How a three-helix minibinder meets a head-tail adaptor protein

The target is a head-tail adaptor protein from Alphaproteobacteria, possibly a single domain of it; proteins of this kind help join the head of a tailed phage to its tail. The structures and the binding outcomes here are all a prediction model's reasonable guesses, and none has been measured.

The target's sequence is: MEAFRAALDTLFADPNLGETAIWQAGGVGPSVPVRVIRRRPDAVVEFGASRALMATVLIDLRRTDAAAIDEGDLVVIGTETFKIIGSPASDPMGLVLSCEAVKV

The site centers on the target's N-terminal helix, where F4, A7, L8 and L11 offer a greasy surface. The loop after it brings polar D14 and N16 alongside L17. Strand residues I37, R38, R39, D60 and V96 form another part of the site, and the loop residues D91, P92 and M93 lie at its edge.

The binder is a minibinder of 84 residues, and its starting sequence is: SKKRKRSLLRSLRALAIAFVEAGLDFDELVLKDNEDDTEDEQNEKERKAEKQVEKIENKPGLSDPVKYMIKLSQRVIDALKRLN

Predicted starting complex, target first:
């Protein structure tokens, strides 16, 4: 457990893997800087809700940094603004939140 | 750059330590097949990796974090290859 958490902290701090983003709850809340890791989904498949209109991205955050992140929130990475769609997925150990997002 | 490579090597080390603590073989789970391997060697590597994944999936609280770590490990290795 501790080695997994230590590895996550190192990975999220690595400038090759992560980047600093701004999280805004509900799109209008205070700007909160958070480290994120951006991933491309292998296949964009949603049970009950296919999103073929726009390519989605996965934005990963540590739960300790953004436990309250939810659908409708904005995450700004550089010049790009992303809107969280659907409920963030939590891993069973409660370490990482994976958020599906679309560029807005 | 040398600073970017050093950061990636630090990340790789942290991942390797995490796998050791979980009782998992980092090389078997993360490293892709060697193109010089014979079919029998590739089949054996796949069987060993499947056994480790089965072991992880029999501990449901552990399976998803390990899968995530495997994905990030591959990304670290790919980034190191691009810097060379």

Two of its helices do the touching. On helix 1, R4, S7 and S11 face the polar loop, while L8, A14, L15, A18, E21 and A22 run along the target's helix. On helix 3, P65, V66, Y68, M69, L72, R75 and V76 cover the greasy patch and the strands. This starting design is the first reference; each mutant below is compared with the reference of its moment and replaces it only where the text says so.

1. The first mutant carries L15N and L72Y. In the reference, L15 on helix 1 rests against the target's L11, and L72 on helix 3 touches L11 and I37. With L15N and L72Y installed, the binder is predicted to prove a far inferior binder, and the reference stays. The model no longer places the complex reliably, so no new contacts can be read. A likely reason is that asparagine puts a polar group against greasy L11, though the larger, partly polar tyrosine may matter as much; the pair cannot be separated.

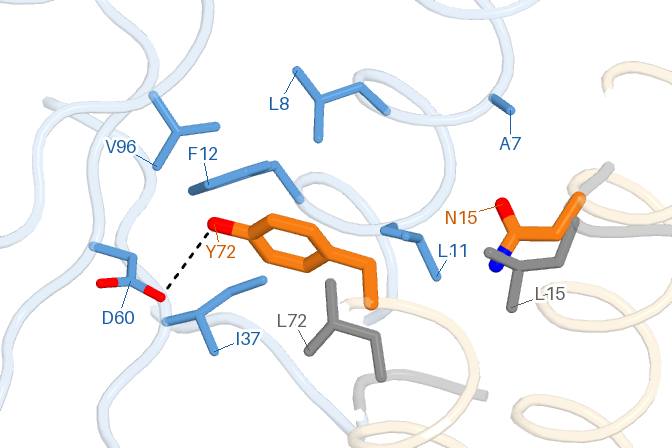
Close-up of L15N and L72Y, with the old side chains gray, the new ones orange and the target's residues blue, including L11 and I37. Here and below, any dashes link polar atoms that lie close in one sampled model; the description keeps to bonds found in a majority of the models.

2. Next come L8R and L62F. L8 on helix 1 lies against the target's N16, and L62, in the loop before helix 3, makes only light contact with F4 and M93. Evaluated together, these mutations give a mutant predicted to bind far more weakly than the reference, which is kept. The modelled interface is too uncertain to show where either new side chain goes. Arginine brings charge and length where a compact greasy residue sat, which may be part of the cause, but L62F is not ruled out.

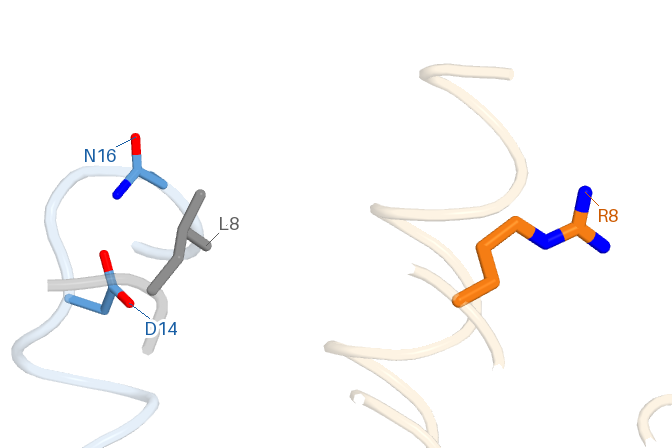
Close-up of L8R, laid onto the earlier design's pose, with target residues D14 and N16.

3. This mutant combines R10A and M69I. R10 on helix 1 touches the target's T10, while M69 on helix 3 reaches F4, A7 and L8. Looking at R10A with M69I, the computed binding verdict is strongly unfavorable, and the reference is unchanged. Again no dependable set of contacts emerges. Isoleucine is as greasy as methionine but branched and less flexible, so it may fill the space between these target residues less well; the loss of the long arginine is an equally open explanation.

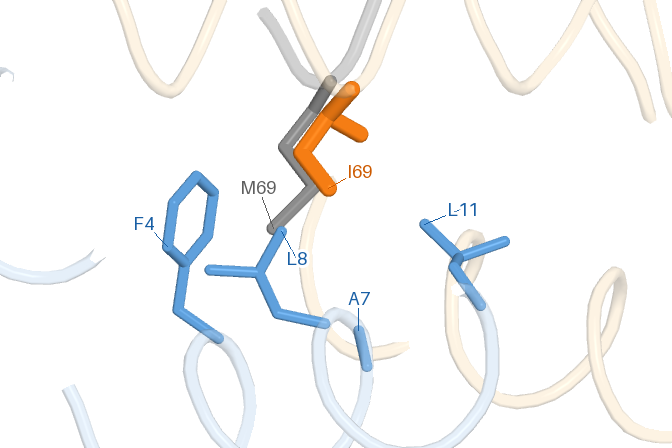
Close-up of M69I, with target residues F4, A7, L8 and L11.

4. L8Q and M69V are made together. The residues they replace are familiar: L8 lies against the target's N16, and M69 covers F4, A7 and L8. Provided L8Q and M69V are present, the binder's hold on the target is expected to loosen greatly, so the reference stands. The model offers no trustworthy placement for the new side chains. Glutamine is polar where leucine was greasy, and valine is smaller than methionine; either change could plausibly weaken the fit, and the mutant does not say which does.

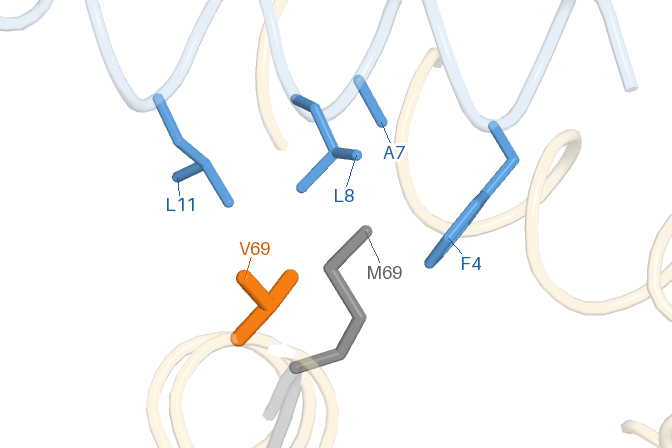
Close-up of M69V, with target residues F4, A7, L8 and L11.

5. A single mutation, L15M, is tested here. L15 on helix 1 touches the target's L11. With L15M installed, the binder is predicted to prove an equivalent binder, and the reference is retained. M15 keeps the contact with L11. That fits the chemistry: methionine is about as large and as greasy as leucine, so one can probably stand in for the other.

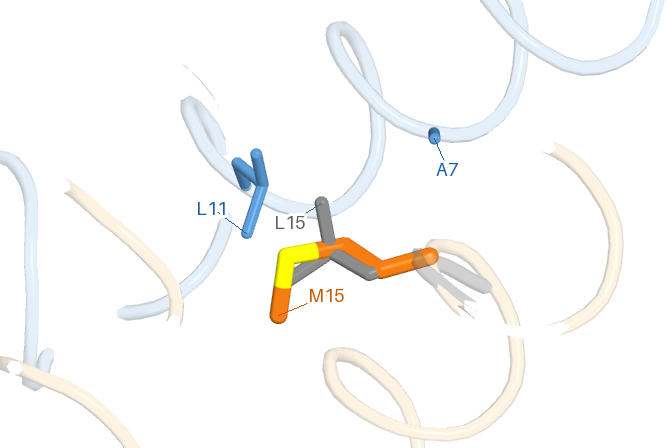
Close-up of L15M, with target residues A7 and L11.

6. L8F and L15Q change two helix 1 positions at once. L8 contacts the target's N16, and L15 contacts L11. Evaluated as a pair, they give a mutant predicted to bind far more weakly than the reference, which remains in place. The new contacts cannot be read with any confidence. Glutamine sets a polar group facing greasy L11, a probable handicap, while phenylalanine is bulkier than the leucine it replaces; the two effects stay entangled.

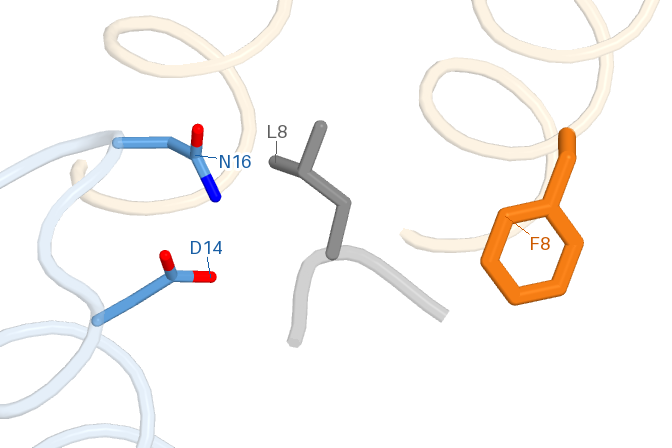
Close-up of L8F, laid onto the earlier design's pose, with target residues D14 and N16.

7. Now helix 3 takes P65S and L72M. P65, near the start of the helix, touches the target's F4 and M93, and L72 touches L11 and I37. Looking at P65S with L72M, the computed binding verdict is favorable, and this mutant becomes the reference. M72 keeps both of its predecessor's contacts, whereas S65 keeps F4 and gives up M93. Nearby, the binder's D64 leaves P92 and comes close to D91, a like charge that should not help. Methionine's flexibility may suit the greasy patch, but the contacts do not settle which mutation brings the gain.

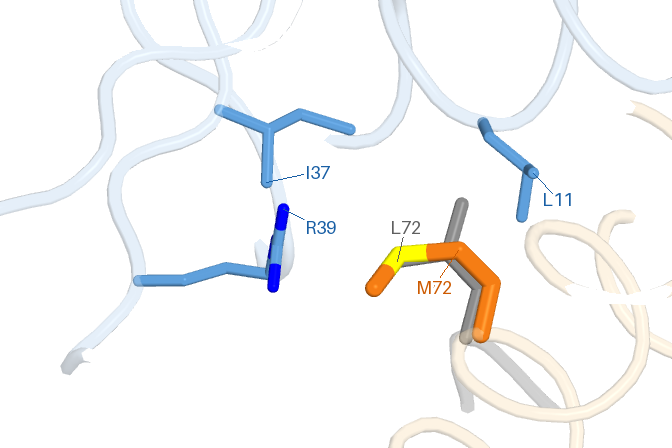
Close-up of L72M, with target residues L11, I37 and R39.

8. R4K and S65I are introduced into the new reference. R4, near the start of helix 1, hydrogen-bonds through its backbone to the target's N16 and rests against it; S65 touches F4. Provided R4K and S65I are present, the binder's hold on the target is predicted to stay about the same, and the reference is not replaced. K4 repeats both contacts with N16, as might be expected when the positive charge is kept and the bond comes from the backbone. I65 adds M93 and L95 to F4, while V66 loses F4, so the extra greasy contact brings no clear predicted benefit.

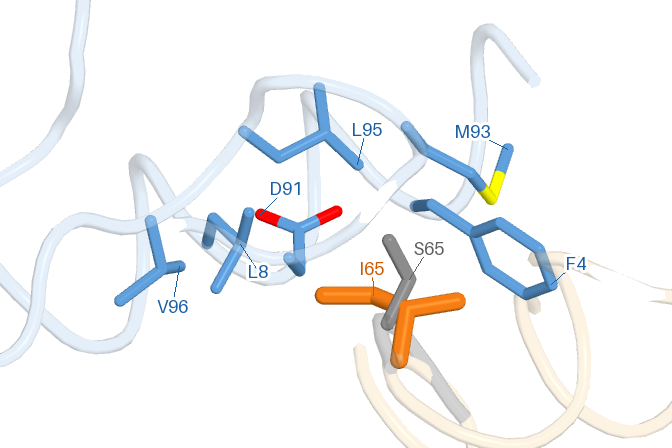
Close-up of S65I, with target residues F4, L8, D91, M93, L95 and V96.

9. This mutant holds R10Y and E21V, both on helix 1. R10 now only grazes the target's T10, whereas the side chain of E21 hydrogen-bonds to the backbone of A3 and also rests against that residue. With R10Y and E21V installed, the binder is predicted to prove a far inferior binder, and the reference stays. The modelled pose is too unsure to supply new contacts. Valine cannot form the hydrogen bond that glutamate makes, which may explain part of the loss, though R10Y could contribute.

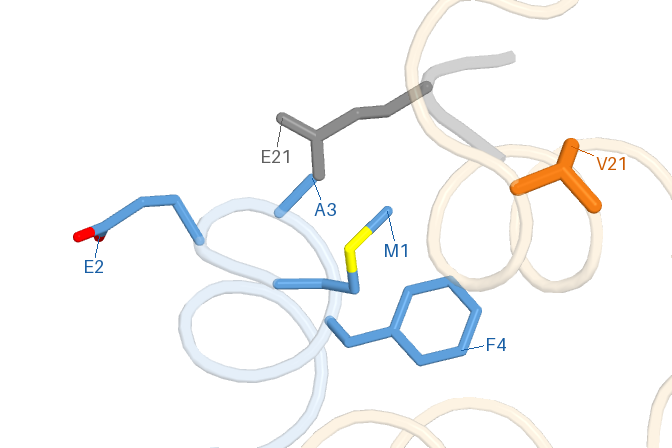
Close-up of E21V, laid onto the earlier design's pose, with target residues M1, E2, A3 and F4.

10. S7H and S65A come next. S7 on helix 1 hydrogen-bonds to the target's D14, and S65 on helix 3 touches F4. Evaluated together, they give a mutant predicted to bind about as strongly as the reference, which is kept. H7 turns to P15 and no longer bonds to D14, while A65 still meets F4. The S7 hydrogen bond therefore appears dispensable, unless S65A quietly makes up for its loss.

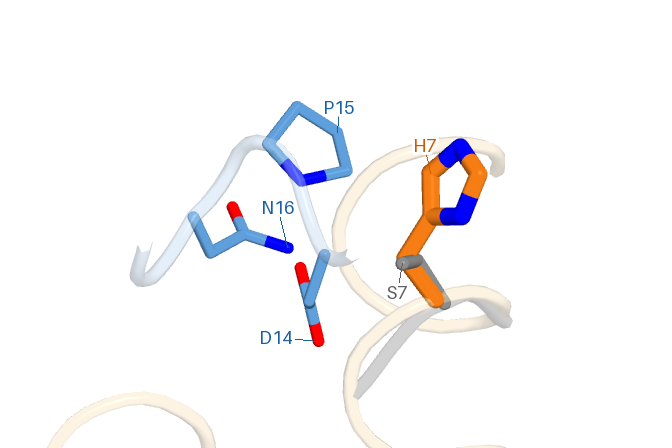
Close-up of S7H, with target residues D14, P15 and N16.

11. S7T is tested alone, replacing the serine that hydrogen-bonds to D14. Looking at S7T, the predicted binding verdict is neutral, and the reference holds its place. T7 still lies against D14 but without the hydrogen bond, and the binder's L8 picks up a contact with L17. Threonine is only slightly larger than serine and keeps the hydroxyl, so a small effect is unsurprising.

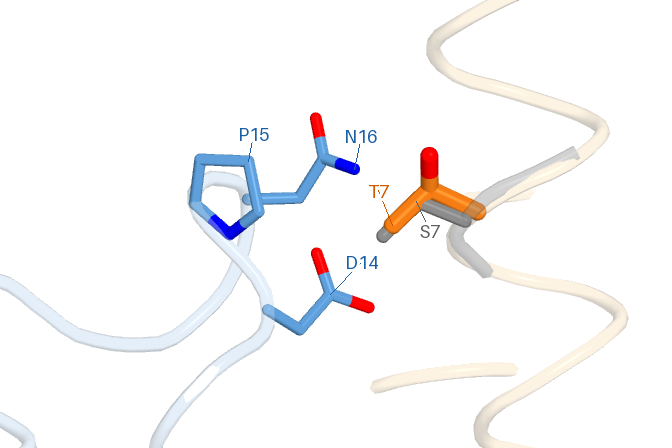
Close-up of S7T, with target residues D14, P15 and N16.

12. S65P and Y68F are paired on helix 3. S65 touches the target's F4; Y68 touches L8, D60 and V96 and hydrogen-bonds to D60. Provided S65P and Y68F are present, the binder's hold on the target is expected to loosen, so the reference stays. P65 regains M93 beside F4. F68 keeps L8 and D60 and gains F12, but loses V96 and the hydrogen bond. Phenylalanine lacks tyrosine's hydroxyl, which probably accounts for some of the loss, with S65P an unseparated partner.

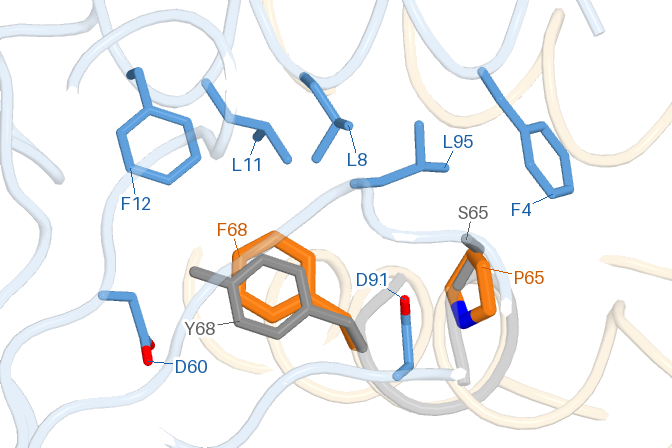
Close-up of S65P and Y68F, with target residues F4, L8, L11, F12, D60, D91 and L95.

13. Two aromatic residues enter helix 3 through M72F and V76Y. M72 touches the target's L11 and I37, and V76 touches L17. With M72F and V76Y installed, the binder is predicted to prove far inferior to the reference, which is retained. No settled contacts can be described. Both new side chains are rigid rings, and tyrosine is much larger than valine, so crowding is a reasonable suspicion for either position.

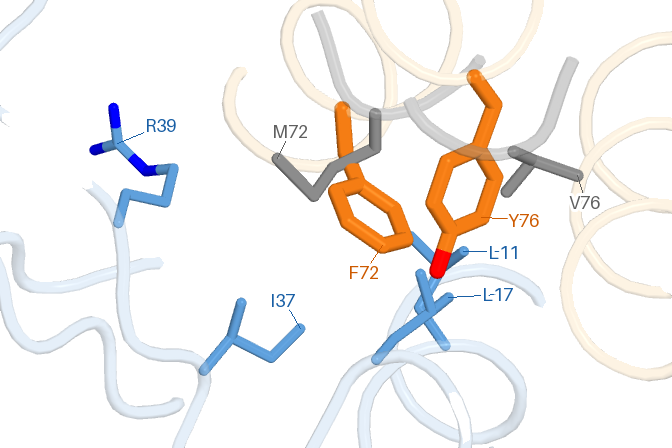
Close-up of M72F and V76Y, laid onto the earlier design's pose, with target residues L11, L17, I37 and R39.

14. L15I and V20I both fall on helix 1. L15 meets the target's L11, while V20 has no steady contact with the target. Evaluated together, they give a mutant predicted to bind more strongly than the reference, and it takes over that role. I15 still meets L11, and I20 still touches nothing on the target. Elsewhere, the binder's F19 gains F4 and M69 gains L11. Isoleucine keeps position 15 greasy, but the source of the improvement cannot be assigned to one mutation.

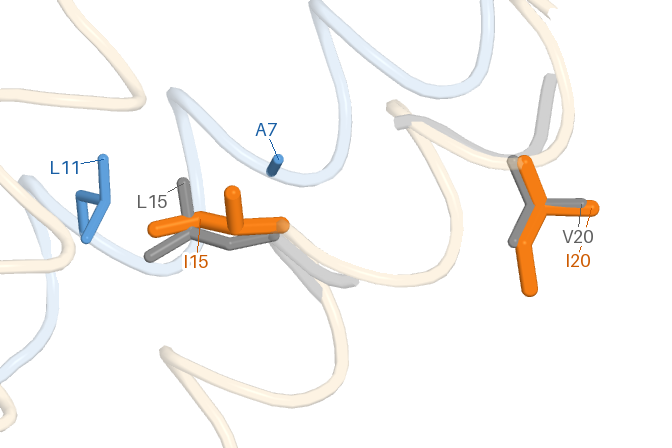
Close-up of L15I and V20I, with target residues A7 and L11.

15. E46Y lies on helix 2, where E46 has no steady contact with the target. Looking at E46Y, the computed binding verdict is favorable, and this mutant becomes the reference. Y46 does not touch the target either, and the binder's F19 and L62 both lose F4. The contacts do not explain the gain.

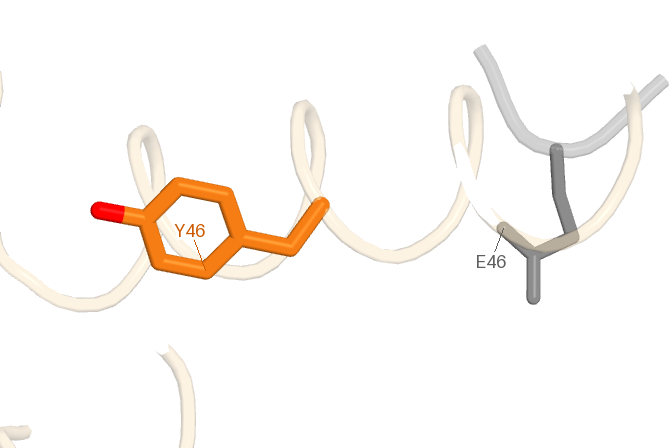
Close-up of E46Y, with the old binder laid onto the new pose and no target residue close enough to be drawn.

16. D25E and Y68W are made together. D25, in the loop after helix 1, has no steady contact with the target; Y68 touches L8, D60 and V96 and hydrogen-bonds to D60. Provided D25E and Y68W are present, the binder's hold on the target is predicted to stay about the same, and the reference remains. E25 stays clear of the target. W68 keeps all of tyrosine's contacts, including the hydrogen bond, and adds L11, F12 and I37. Meanwhile L8 loses L17, A22 loses F4 and K71 loses R39, which may offset the larger ring's gains.

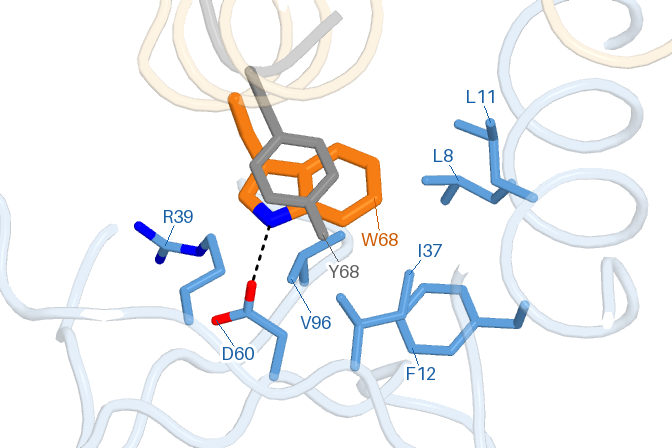
Close-up of Y68W, with target residues L8, L11, F12, I37, R39, D60 and V96.

17. S7G and I15V return to helix 1. S7 hydrogen-bonds to the target's D14, and I15 touches L11. With S7G and I15V installed, the binder is predicted to prove an inferior binder, and the reference is unchanged. G7 is left with only a faint contact with D14, while V15 still meets L11. R4 loses its backbone hydrogen bond to N16, and M72 loses I37. Glycine has no side chain and valine is smaller than isoleucine, so lost bulk may be to blame, at one position or both.

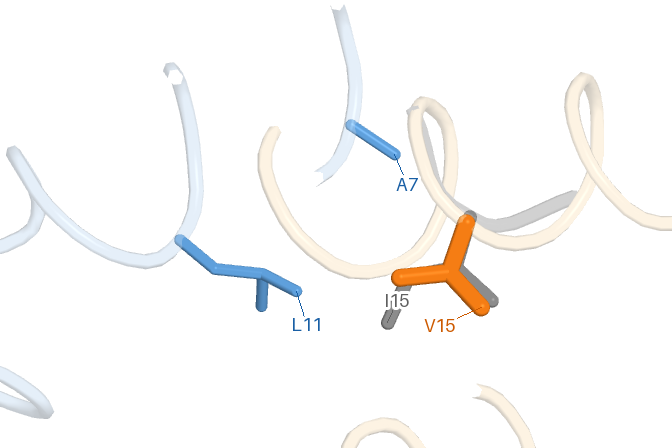
Close-up of I15V, with target residues A7 and L11.

The best design overall is the mutant that gained E46Y. It differs from the start by L15I, V20I, E46Y, P65S and L72M, and is predicted to bind far more strongly than the start. Its sequence is: SKKRKRSLLRSLRAIAIAFIEAGLDFDELVLKDNEDDTEDEQNEKYRKAEKQVEKIENKPGLSDSVKYMIKMSQRVIDALKRLN

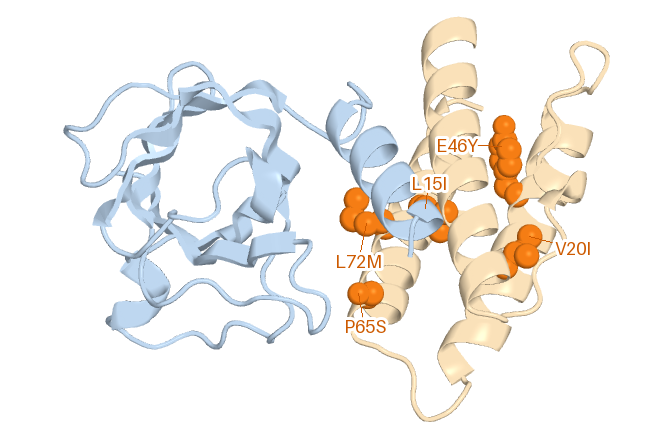
The whole final complex, with the target pale blue, the binder pale orange and the side chains that differ from the start shown as orange spheres.

What this target wants, as far as the predictions go, is a greasy face on two helices with polar groups at its edges. Position 15 favors a greasy side chain against L11: leucine, methionine and isoleucine all serve, while asparagine and glutamine appear only in strongly unfavorable pairs. Position 72 favors flexible or compact greasy residues, leucine or methionine, over the aromatic rings of tyrosine and phenylalanine. Leucine at 8, methionine at 69 and valine at 76 are best left alone, since every mutant that changes them is predicted to be far weaker, though always with a second mutation present.

Position 68 wants an aromatic residue that can also hydrogen-bond to D60; tyrosine and tryptophan both do so, and phenylalanine does not. E21 is worth keeping for its bond to the backbone of A3, and R10 is a cautious keep, as both of its replacements sit in strongly unfavorable pairs. Other places are more forgiving: position 4 accepts arginine or lysine, position 7 accepts serine, threonine or histidine but perhaps not glycine, and position 65 accepts serine, alanine or isoleucine. Finally, E46Y is a reminder that a residue away from the interface can shift the prediction for reasons the contacts do not reveal.